# Side chains at the interface of a SecB minibinder

A tryptophan projects from a helix of the target, Preprotein translocase subunit SecB from Hazenella coriacea, close to an exposed β-strand and a proline-rich loop. A 65-residue minibinder is modelled against this site. All structures and changes in binding described here are predictions, not measurements.

Target sequence: MNMKQTFDWLVSHAEFKEVELVSLMCSQNKQLVDSLGNVHISIDYTSLEMVQDGYEWMFPVRFCIRAYHGEQGDPPPEENHLFCIEFVLDCIYSLDIEEECSTSHPKKIDQSLPEQQVLSNVWPYARELVSNLTIRMGFPPLMIPPLKQAT

Starting binder: MRDDDDDDRRGRRRRSFRGRWRIERVTDDGDEYLRVEFFAEDDELEPVTYNWSLESARRFLRRAR

Predicted structure:
């Protein structure tokens, strides 16, 4: 059994519980809000180090959404962004506890293996949050698209 | 034999989507509104389009001059 199969087994025995907002920062450059037209969007996310607290597993994901004018490519420095929205969401699972299984909660899971499941659970929350924040910041709602299903 | 495998691994650590967010004023059959579209560069994201009434966009339009 390879590590991917081992991880799939562990995830199938953990129950998704909730998504929690850990931190949030928003900024905008009002002097750059000058025209309607093409705005480039960068949606970056990074899986942070997993945390285990007893029977709960927490997978933090940092999102950074940047909007900017100009050429397609890497985003410019932050002072040239129309806006920047950065937040961390904790994806929280609880281990399905059979009394006899409590002896080995592995702490050395390769965090890259659960990334897709964690992403699929947090993505709708990130979409709602970004849409809400852009409205609050005086922009049209930025509707981050849903993830395409692979198949 | 020293080709695609290494490039594939480099892409896994950076998770980013890029796209174009287009906001334009549209007149359609006498109605005027903002059309807001997101066109993703990557196949993993679906495109999104919606219309935003000028009434709802009043604050944005004032700021955008």
């Amino acid at each position: 059994m390879n590590m991917k199969q081992t991880f799939d087994w562990l995830v199938s025995h953990a129950e998704f519980k909730e998504v929690e907002l850990v931190s949030l920062m928003c900024s905008q450059n009002k002097q750059l809000v000058d025209s309607l037209g093409n705005v480039h969007i960068s949606i970056d996310y990074t899986s942070l180090e997993m945390v285990q607290d007893g029977y709960e597993w927490m997978f933090p994901v940092r999102f950074c959404i940047r909007a900017y004018h100009g050429e397609q490519g890497d985003p410019p420095p932050e002072e040239n962004h129309l806006f920047c929205i950065e937040f961390v969401l904790d994806c929280i699972y609880s281990l399905d506890i059979e009394e006899e299984c409590s002896t080995s909660h592995p702490k050395k899971i390769d965090q890259s293996l659960p990334e897709q499941q964690v992403l699929s659970n947090v993505w709708p929350y990130a979409r709602e949050l970004v849409s809400n924040l852009t409205i609050r910041m005086g922009f049209p709602p930025l509707m981050i698209p849903p993830l395409k299903q692979a198949t | 034999m020293r080709d695609d495998d290494d490039d594939d691994r480099r892409g896994r650590r950076r998770r980013s989507f890029r796209g174009r967010w287009r906001i334009e004023r549209v007149t359609d059959d006498g109605d005027e509104y903002l059309r807001v579209e997101f066109f993703a560069e990557d196949d993993e994201l679906e495109p999104v389009t919606y219309n935003w009434s000028l009434e709802s966009a009043r604050r944005f339009l004032r700021r955008a001059r």

The binder has three strands and a helix. Its first strand pairs with the target's backbone from G37 to Y45. Side chains from its sheet and a connecting loop meet the target's tryptophan, W123, and the proline-rich loop from F139 to K148, while its helix reaches target V33 and L36.

Substitutions always refer to the binder. Each variant is compared with the parent sequence, meaning the best design up to that point.

## R20I/E44L

Binder R20, on the first strand, rests against target N38. Binder E44, in a loop, forms a backbone hydrogen bond with target K148. In the model, R20I/E44L appears to boost binding, and it becomes the parent sequence.

I20 touches target H40 as well as N38, and L44 keeps the backbone bond. Isoleucine favors β-structure and may steady the paired strand, although neither substitution is tested alone.

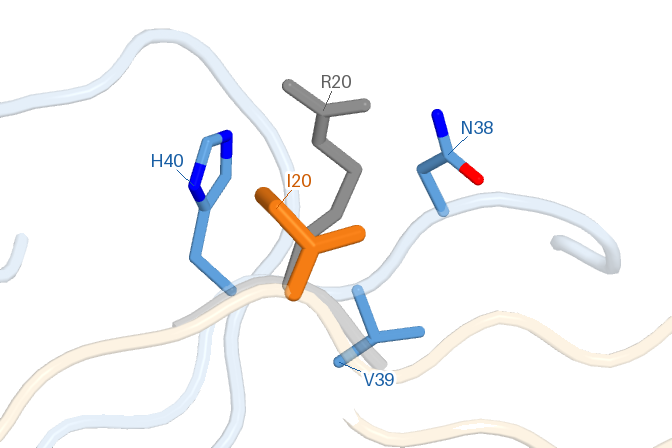
R20I beside target N38, V39 and H40, with the old side chain in gray, the new one in orange and target residues in blue. Throughout, dashed lines are the polar contacts of just the one model drawn; the text goes by what most predictions agree on, which may be fewer bonds.

## R15M

Binder R15, early in the first strand, lies against target Y45 and hydrogen-bonds to it backbone to backbone. Against the parent sequence, R15M is predicted to be equivalent, and it is not kept.

Methionine preserves both interactions and also reaches target L119. Backbone pairing needs no particular side chain, which may explain the tolerance.

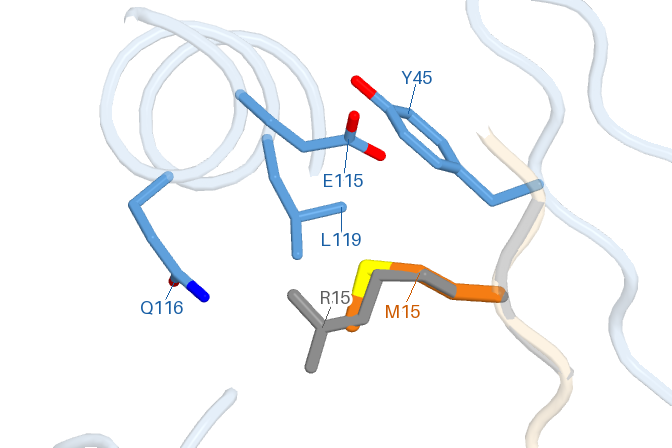
R15M with target Y45, E115, Q116 and L119.

## F17L/A64V

Binder F17 pairs with the backbone of target I43 and touches I43 and W123. On the binder's helix, A64 only grazes target V33, D34 and L36. The computed effect of F17L/A64V is favorable for binding, and both substitutions carry forward.

L17 retains the phenylalanine's contacts, while V64 settles against target S35 and L36. The larger valine plausibly fills space at the end of the helix, but the gain belongs to the pair.

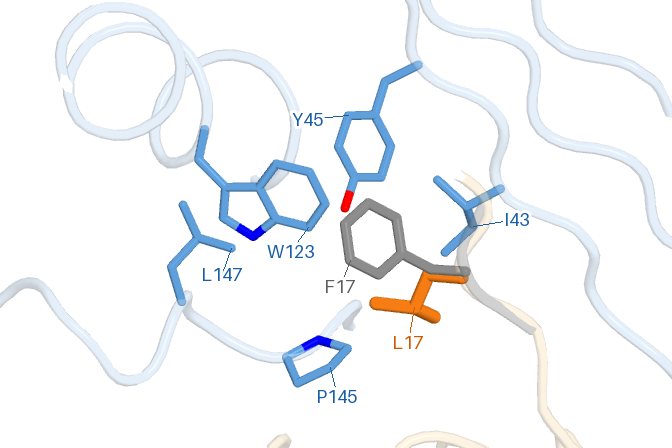
F17L with target I43, Y45, W123, P145 and L147.

## V36L

Binder V36, on the second strand, touches target P140. Once V36L is made, the binder is expected to grip the target more tightly, so this variant becomes the parent sequence.

Leucine still meets P140, and binder W21 and F38 gain contact with target P141 and L142, respectively. The extra carbon may tighten the nonpolar cluster around the proline-rich loop.

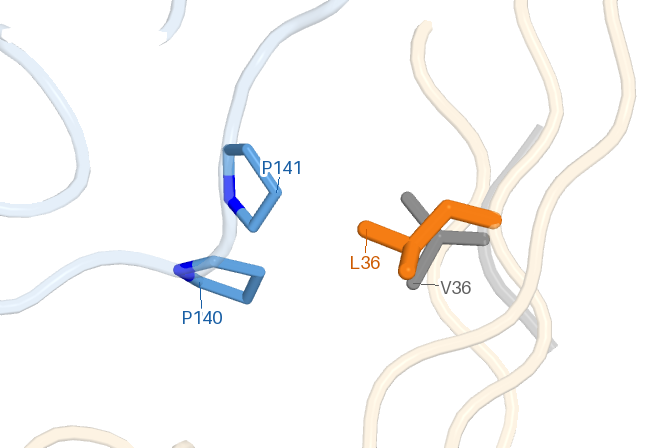
V36L with target P140 and P141.

## F60L/L61Y

Binder F60, on the helix, sits among target V33, L36, F139 and P140. Its neighbor L61 just brushes target L36. The F60L/L61Y variant's affinity is estimated to be far lower than that of the parent sequence, and it is discarded.

L60 has no lasting target contact, and Y61 lies against target I135, F139, P140 and P141. Binder Y50 also loses its hydrogen bonds to the backbone of target P141 and M143. The helix seems to have shifted at the expense of existing interactions.

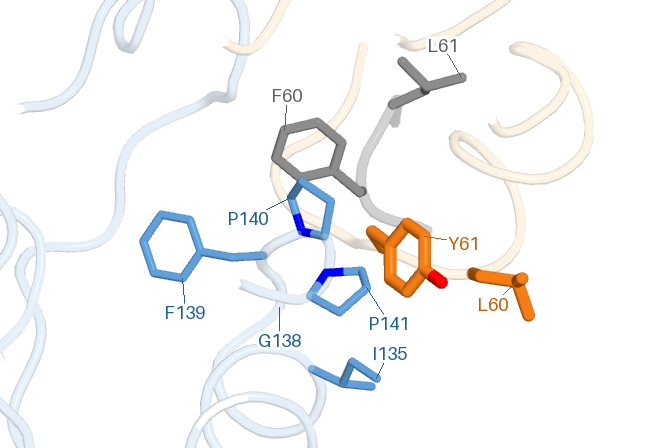
L61Y and F60L near target I135, G138, F139, P140 and P141, with the old binder laid onto the new pose.

## E41Y/R59V

Binder E41, in a loop, touches and hydrogen-bonds to target Q72. On the helix, R59 makes only glancing contact with target R136 and G138. Introduced into the parent sequence, E41Y/R59V produces no net change in predicted binding and is left behind.

Y41 stays against Q72 without the hydrogen bond, and V59 meets G138. These positions may be too peripheral to matter much, or their effects may cancel.

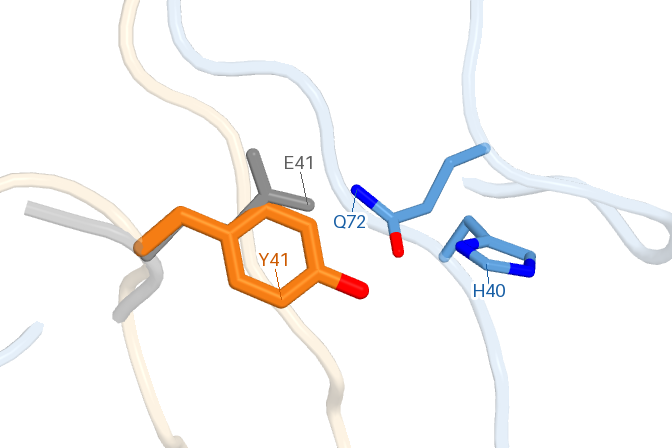
E41Y with target H40 and Q72.

## R15L/F60L

In the current parent sequence, binder R15 forms a salt bridge with target E115 besides its Y45 contacts. Binder F60 touches target V33, L36, F139 and P140. The modelled R15L/F60L pair appears to compromise binding and is not retained.

L15 keeps the Y45 contacts but cannot form the salt bridge, and L60 touches the same residues as phenylalanine. Since uncharged methionine is tolerated at 15, the likelier cause is that leucine fills the space at 60 less completely.

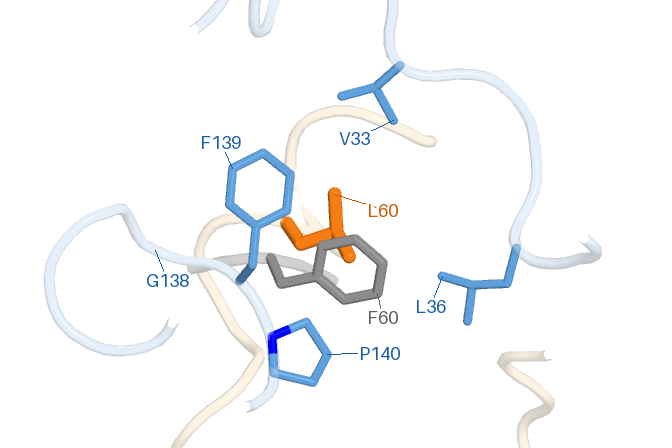
F60L with target V33, L36, G138, F139 and P140.

## L45W/W52E

Binder L45, in a loop, contacts target W123, P145 and L147. Binder W52, on the third strand, contacts target I135, P140 and P141. Relative to the parent sequence, L45W/W52E is computed to be stronger, and it takes over as the parent sequence.

W45 keeps the leucine's partners and adds target P146, whereas E52 retains only P141. A broad indole ring suits a surface of prolines and another tryptophan, so W45 is a plausible source of the gain, though it is not isolated here.

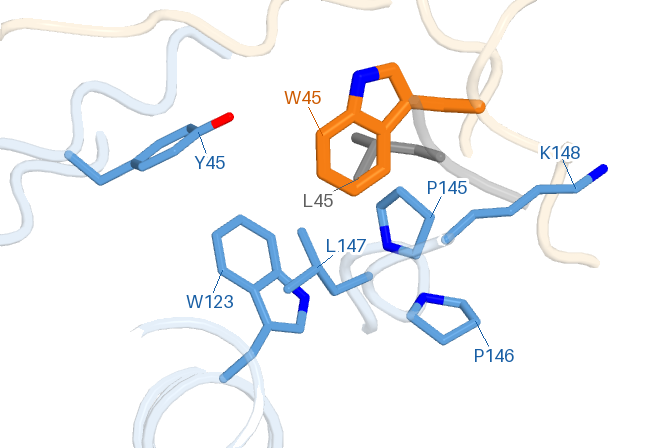
L45W with target Y45, W123, P145, P146, L147 and K148.

## W21V

Binder W21 pairs with the backbone of target V39, and its ring lies among target V39, I41, F83, P140, P141 and L142. The predicted effect of W21V is unfavorable for binding, so tryptophan stays.

Valine keeps the backbone bond, but its side chain reaches only I41. It is probably too small to span the hydrophobic pocket between the target's strand and loop.

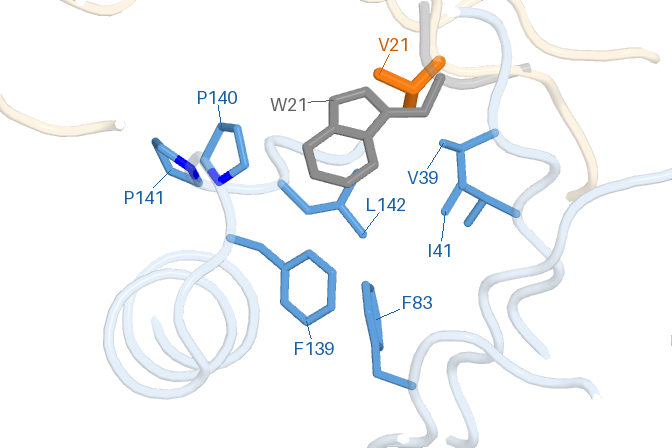
W21V with target V39, I41, F83, F139, P140, P141 and L142.

## R15K

Binder R15 engages target Y45 and forms its salt bridge with target E115. With R15K in place, the binder is expected to hold the target about as tightly as before, and the parent sequence stands.

Lysine keeps the Y45 contacts but, despite its positive charge, does not make the salt bridge. That ion pair therefore seems to contribute little, as is common at protein surfaces.

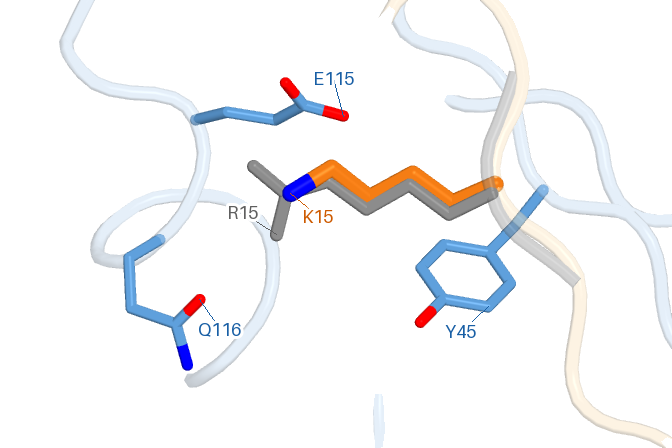
R15K with target Y45, E115 and Q116.

## F60R

Binder F60 occupies the patch formed by target V33, L36, F139 and P140, and now also shares a backbone hydrogen bond with target G138. The F60R variant's estimated affinity is far below that of the parent sequence, and it is dropped.

Arginine moves toward target I135 and G138 and hydrogen-bonds to the backbone of F139. Binder R63 and V64 lose contacts as well. This single substitution suggests that the helix depends on a nonpolar anchor, for which a flexible, charged side chain is a poor replacement.

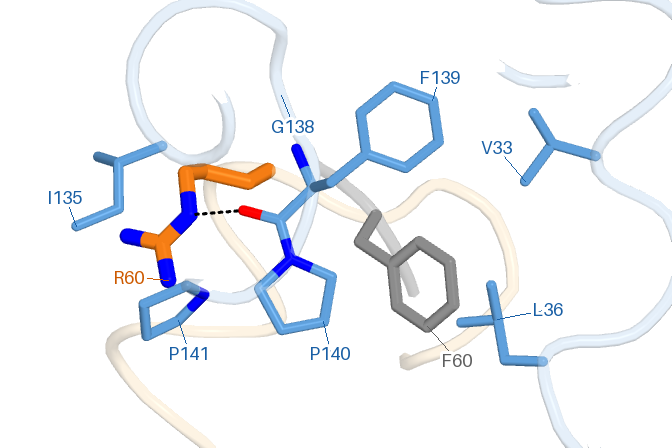
F60R with target V33, L36, I135, G138, F139, P140 and P141.

## R15G/W45L

Binder R15 contacts target Y45 and E115, while binder W45 covers target W123, P145, P146 and L147. In the parent sequence, R15G/W45L produces a predicted loss in binding, and neither substitution is kept.

G15 retains only the backbone bond to Y45, and L45 no longer reaches P146. Position 15 has accepted other side chains, which points toward the missing indole, although this variant alone cannot exclude a cost from glycine.

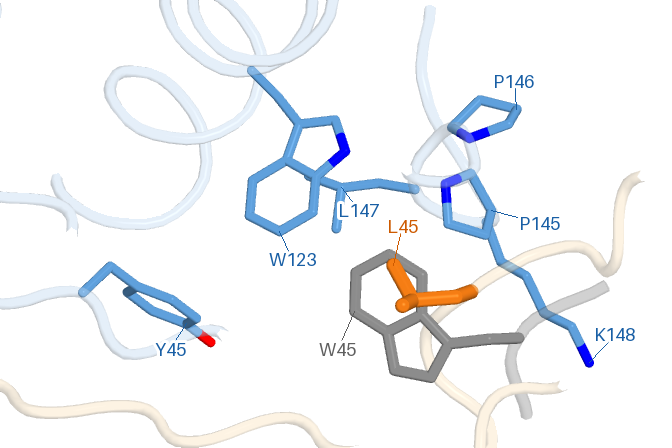
W45L with target Y45, W123, P145, P146, L147 and K148.

## L44T/E52L

Binder L44 now scarcely meets target K148, and binder E52 rests against target P141. By the calculation, L44T/E52L appears to be neutral, leaving the parent sequence unchanged.

T44 is similarly detached, and L52 adds contact with target P140. More nonpolar contact at 52 does not seem to bring an automatic benefit, consistent with the earlier gain despite losing tryptophan there.

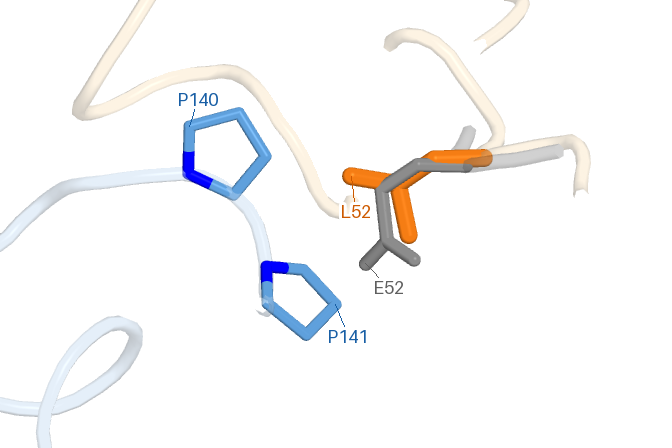
E52L with target P140 and P141.

## E46R/E52I

Binder E46, in the loop beside W45, lies against target K148 and forms a salt bridge with it. Binder E52 touches target P141. Compared with the parent sequence, E46R/E52I is modelled as weaker and is set aside.

R46 places a positive charge near K148, and binder W45 loses contact with target W123, P145 and P146. I52 touches P140 and P141, just as the tolerated leucine does. Repulsion that displaces the binder's loop is thus the likelier explanation.

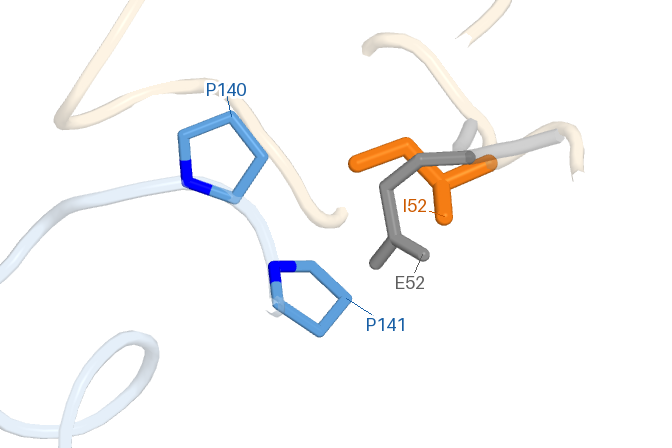
E52I with target P140 and P141.

## R13Y/R15I

Binder R13, in the loop before the first strand, skims target Y45, T46, S47, S112 and E115. Binder R15 contacts target Y45 and E115. The computed effect of R13Y/R15I is neutral for binding, and the pair is not adopted.

Y13 lies against Y45 and E115 and hydrogen-bonds to S47 through the backbone. I15 keeps the Y45 contacts and reaches target L119, but loses the salt bridge. Added contacts at this end of the strand apparently bring little net benefit.

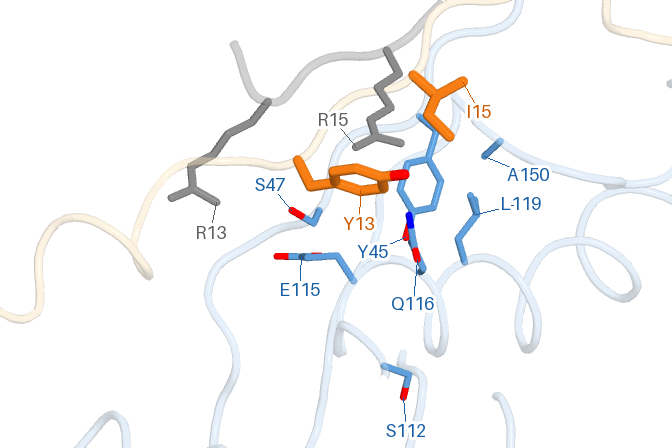
R13Y and R15I with target Y45, S47, S112, E115, Q116 and L119.

## L34M/F38M

On the binder's second strand, L34 lightly touches target P140, and F38 sits against target I41 and P145. Once L34M/F38M is made, the binder is predicted to grip much more loosely, so the parent sequence remains.

M34 grazes target L36, and M38 keeps the phenylalanine's partners. The contacts do not explain so large a loss. Flexible methionines may support the binder's sheet less well, but either substitution could be responsible.

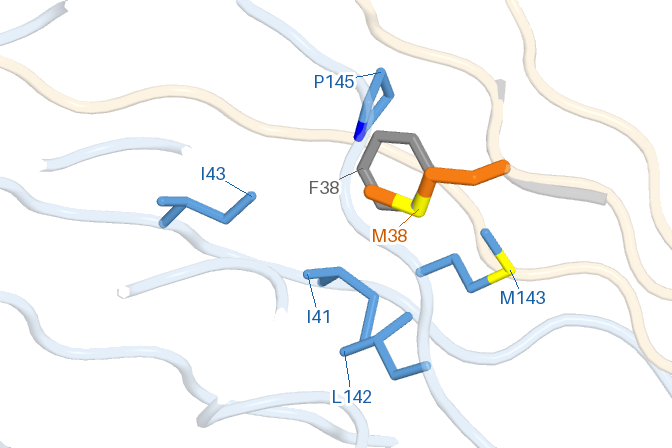
F38M with target I41, I43, L142, M143 and P145.

## G19Y/E46Q

Binder G19, in the middle of the first strand, pairs with the backbone of target I41. Binder E46 makes its salt bridge with target K148. The affinity of G19Y/E46Q is estimated to be far lower than that of the parent sequence, and the variant is discarded.

Y19 keeps the backbone bond and presses against target I43 and P145, both of which binder L17 loses. Q46 has no persistent target contact, and binder W45 parts from target W123. Crowding by the tyrosine and loss of the salt bridge may both contribute.

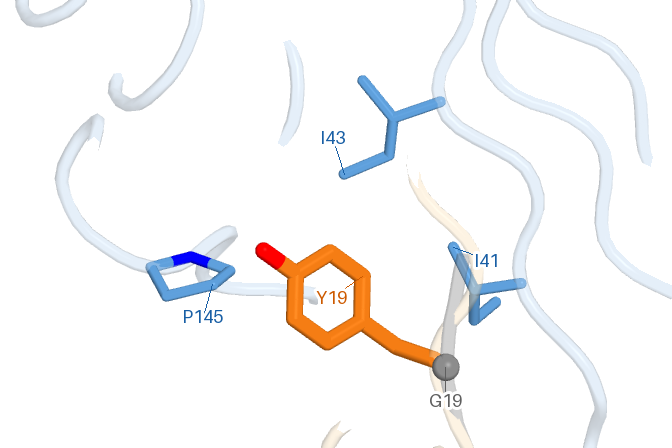
G19Y with target I41, I43 and P145.

## R15G/R58E

Binder R15 contacts target Y45 and E115, whereas binder R58, on the helix, has no consistent target partner. Introducing R15G/R58E produces no net change in computed binding, and the parent sequence is retained.

G15 keeps only its backbone bond to Y45, and E58 stays clear of the target. Unless E58 compensates, the side chain at 15 is dispensable. That strengthens the inference that W45L accounts for the predicted loss in R15G/W45L.

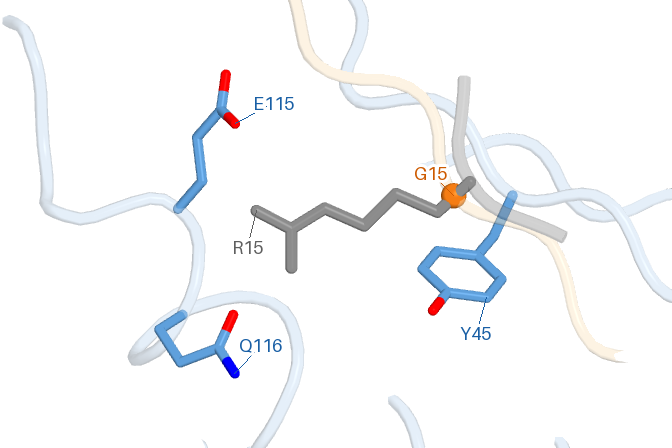
R15G with target Y45, E115 and Q116.

## The resulting design

The best design overall is the L45W/W52E variant, which carries F17L/R20I/V36L/E44L/L45W/W52E/A64V relative to the start. It is predicted to bind far better than the starting binder, and its interface is modelled with confidence.

Final binder: MRDDDDDDRRGRRRRSLRGIWRIERVTDDGDEYLRLEFFAEDDLWEPVTYNESLESARRFLRRVR

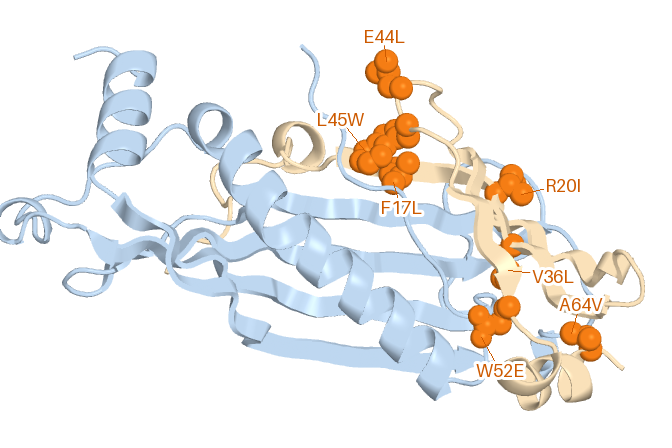
The whole final complex, with the target in pale blue, the binder in pale orange and side chains that differ from the start as orange spheres.

## What this target wants from a binder

The predictions favor a strand paired with the target's backbone from G37 to Y45, supported by large nonpolar side chains. The clearest anchors are binder W21, in the pocket around target I41, F83 and L142, and binder F60, against target V33, L36, F139 and P140. Leucine is preferred to valine at binder position 36, beside target P140.

Evidence from paired substitutions also favors tryptophan at binder position 45, across target W123 and P145 to L147, and glutamate at 46, facing target K148. It supports keeping G19, L34 and F38 in the binder's sheet. Binder L17, I20 and V64 accompany predicted gains without individual proof, while position 15, and apparently 44 and 52, allow varied chemistry.

The models argue against shrinking the anchors or charging position 60 and, less directly, against bulk at 19 or a positive charge facing target K148. They favor well-filled hydrophobic pockets over extra contacts at the margins.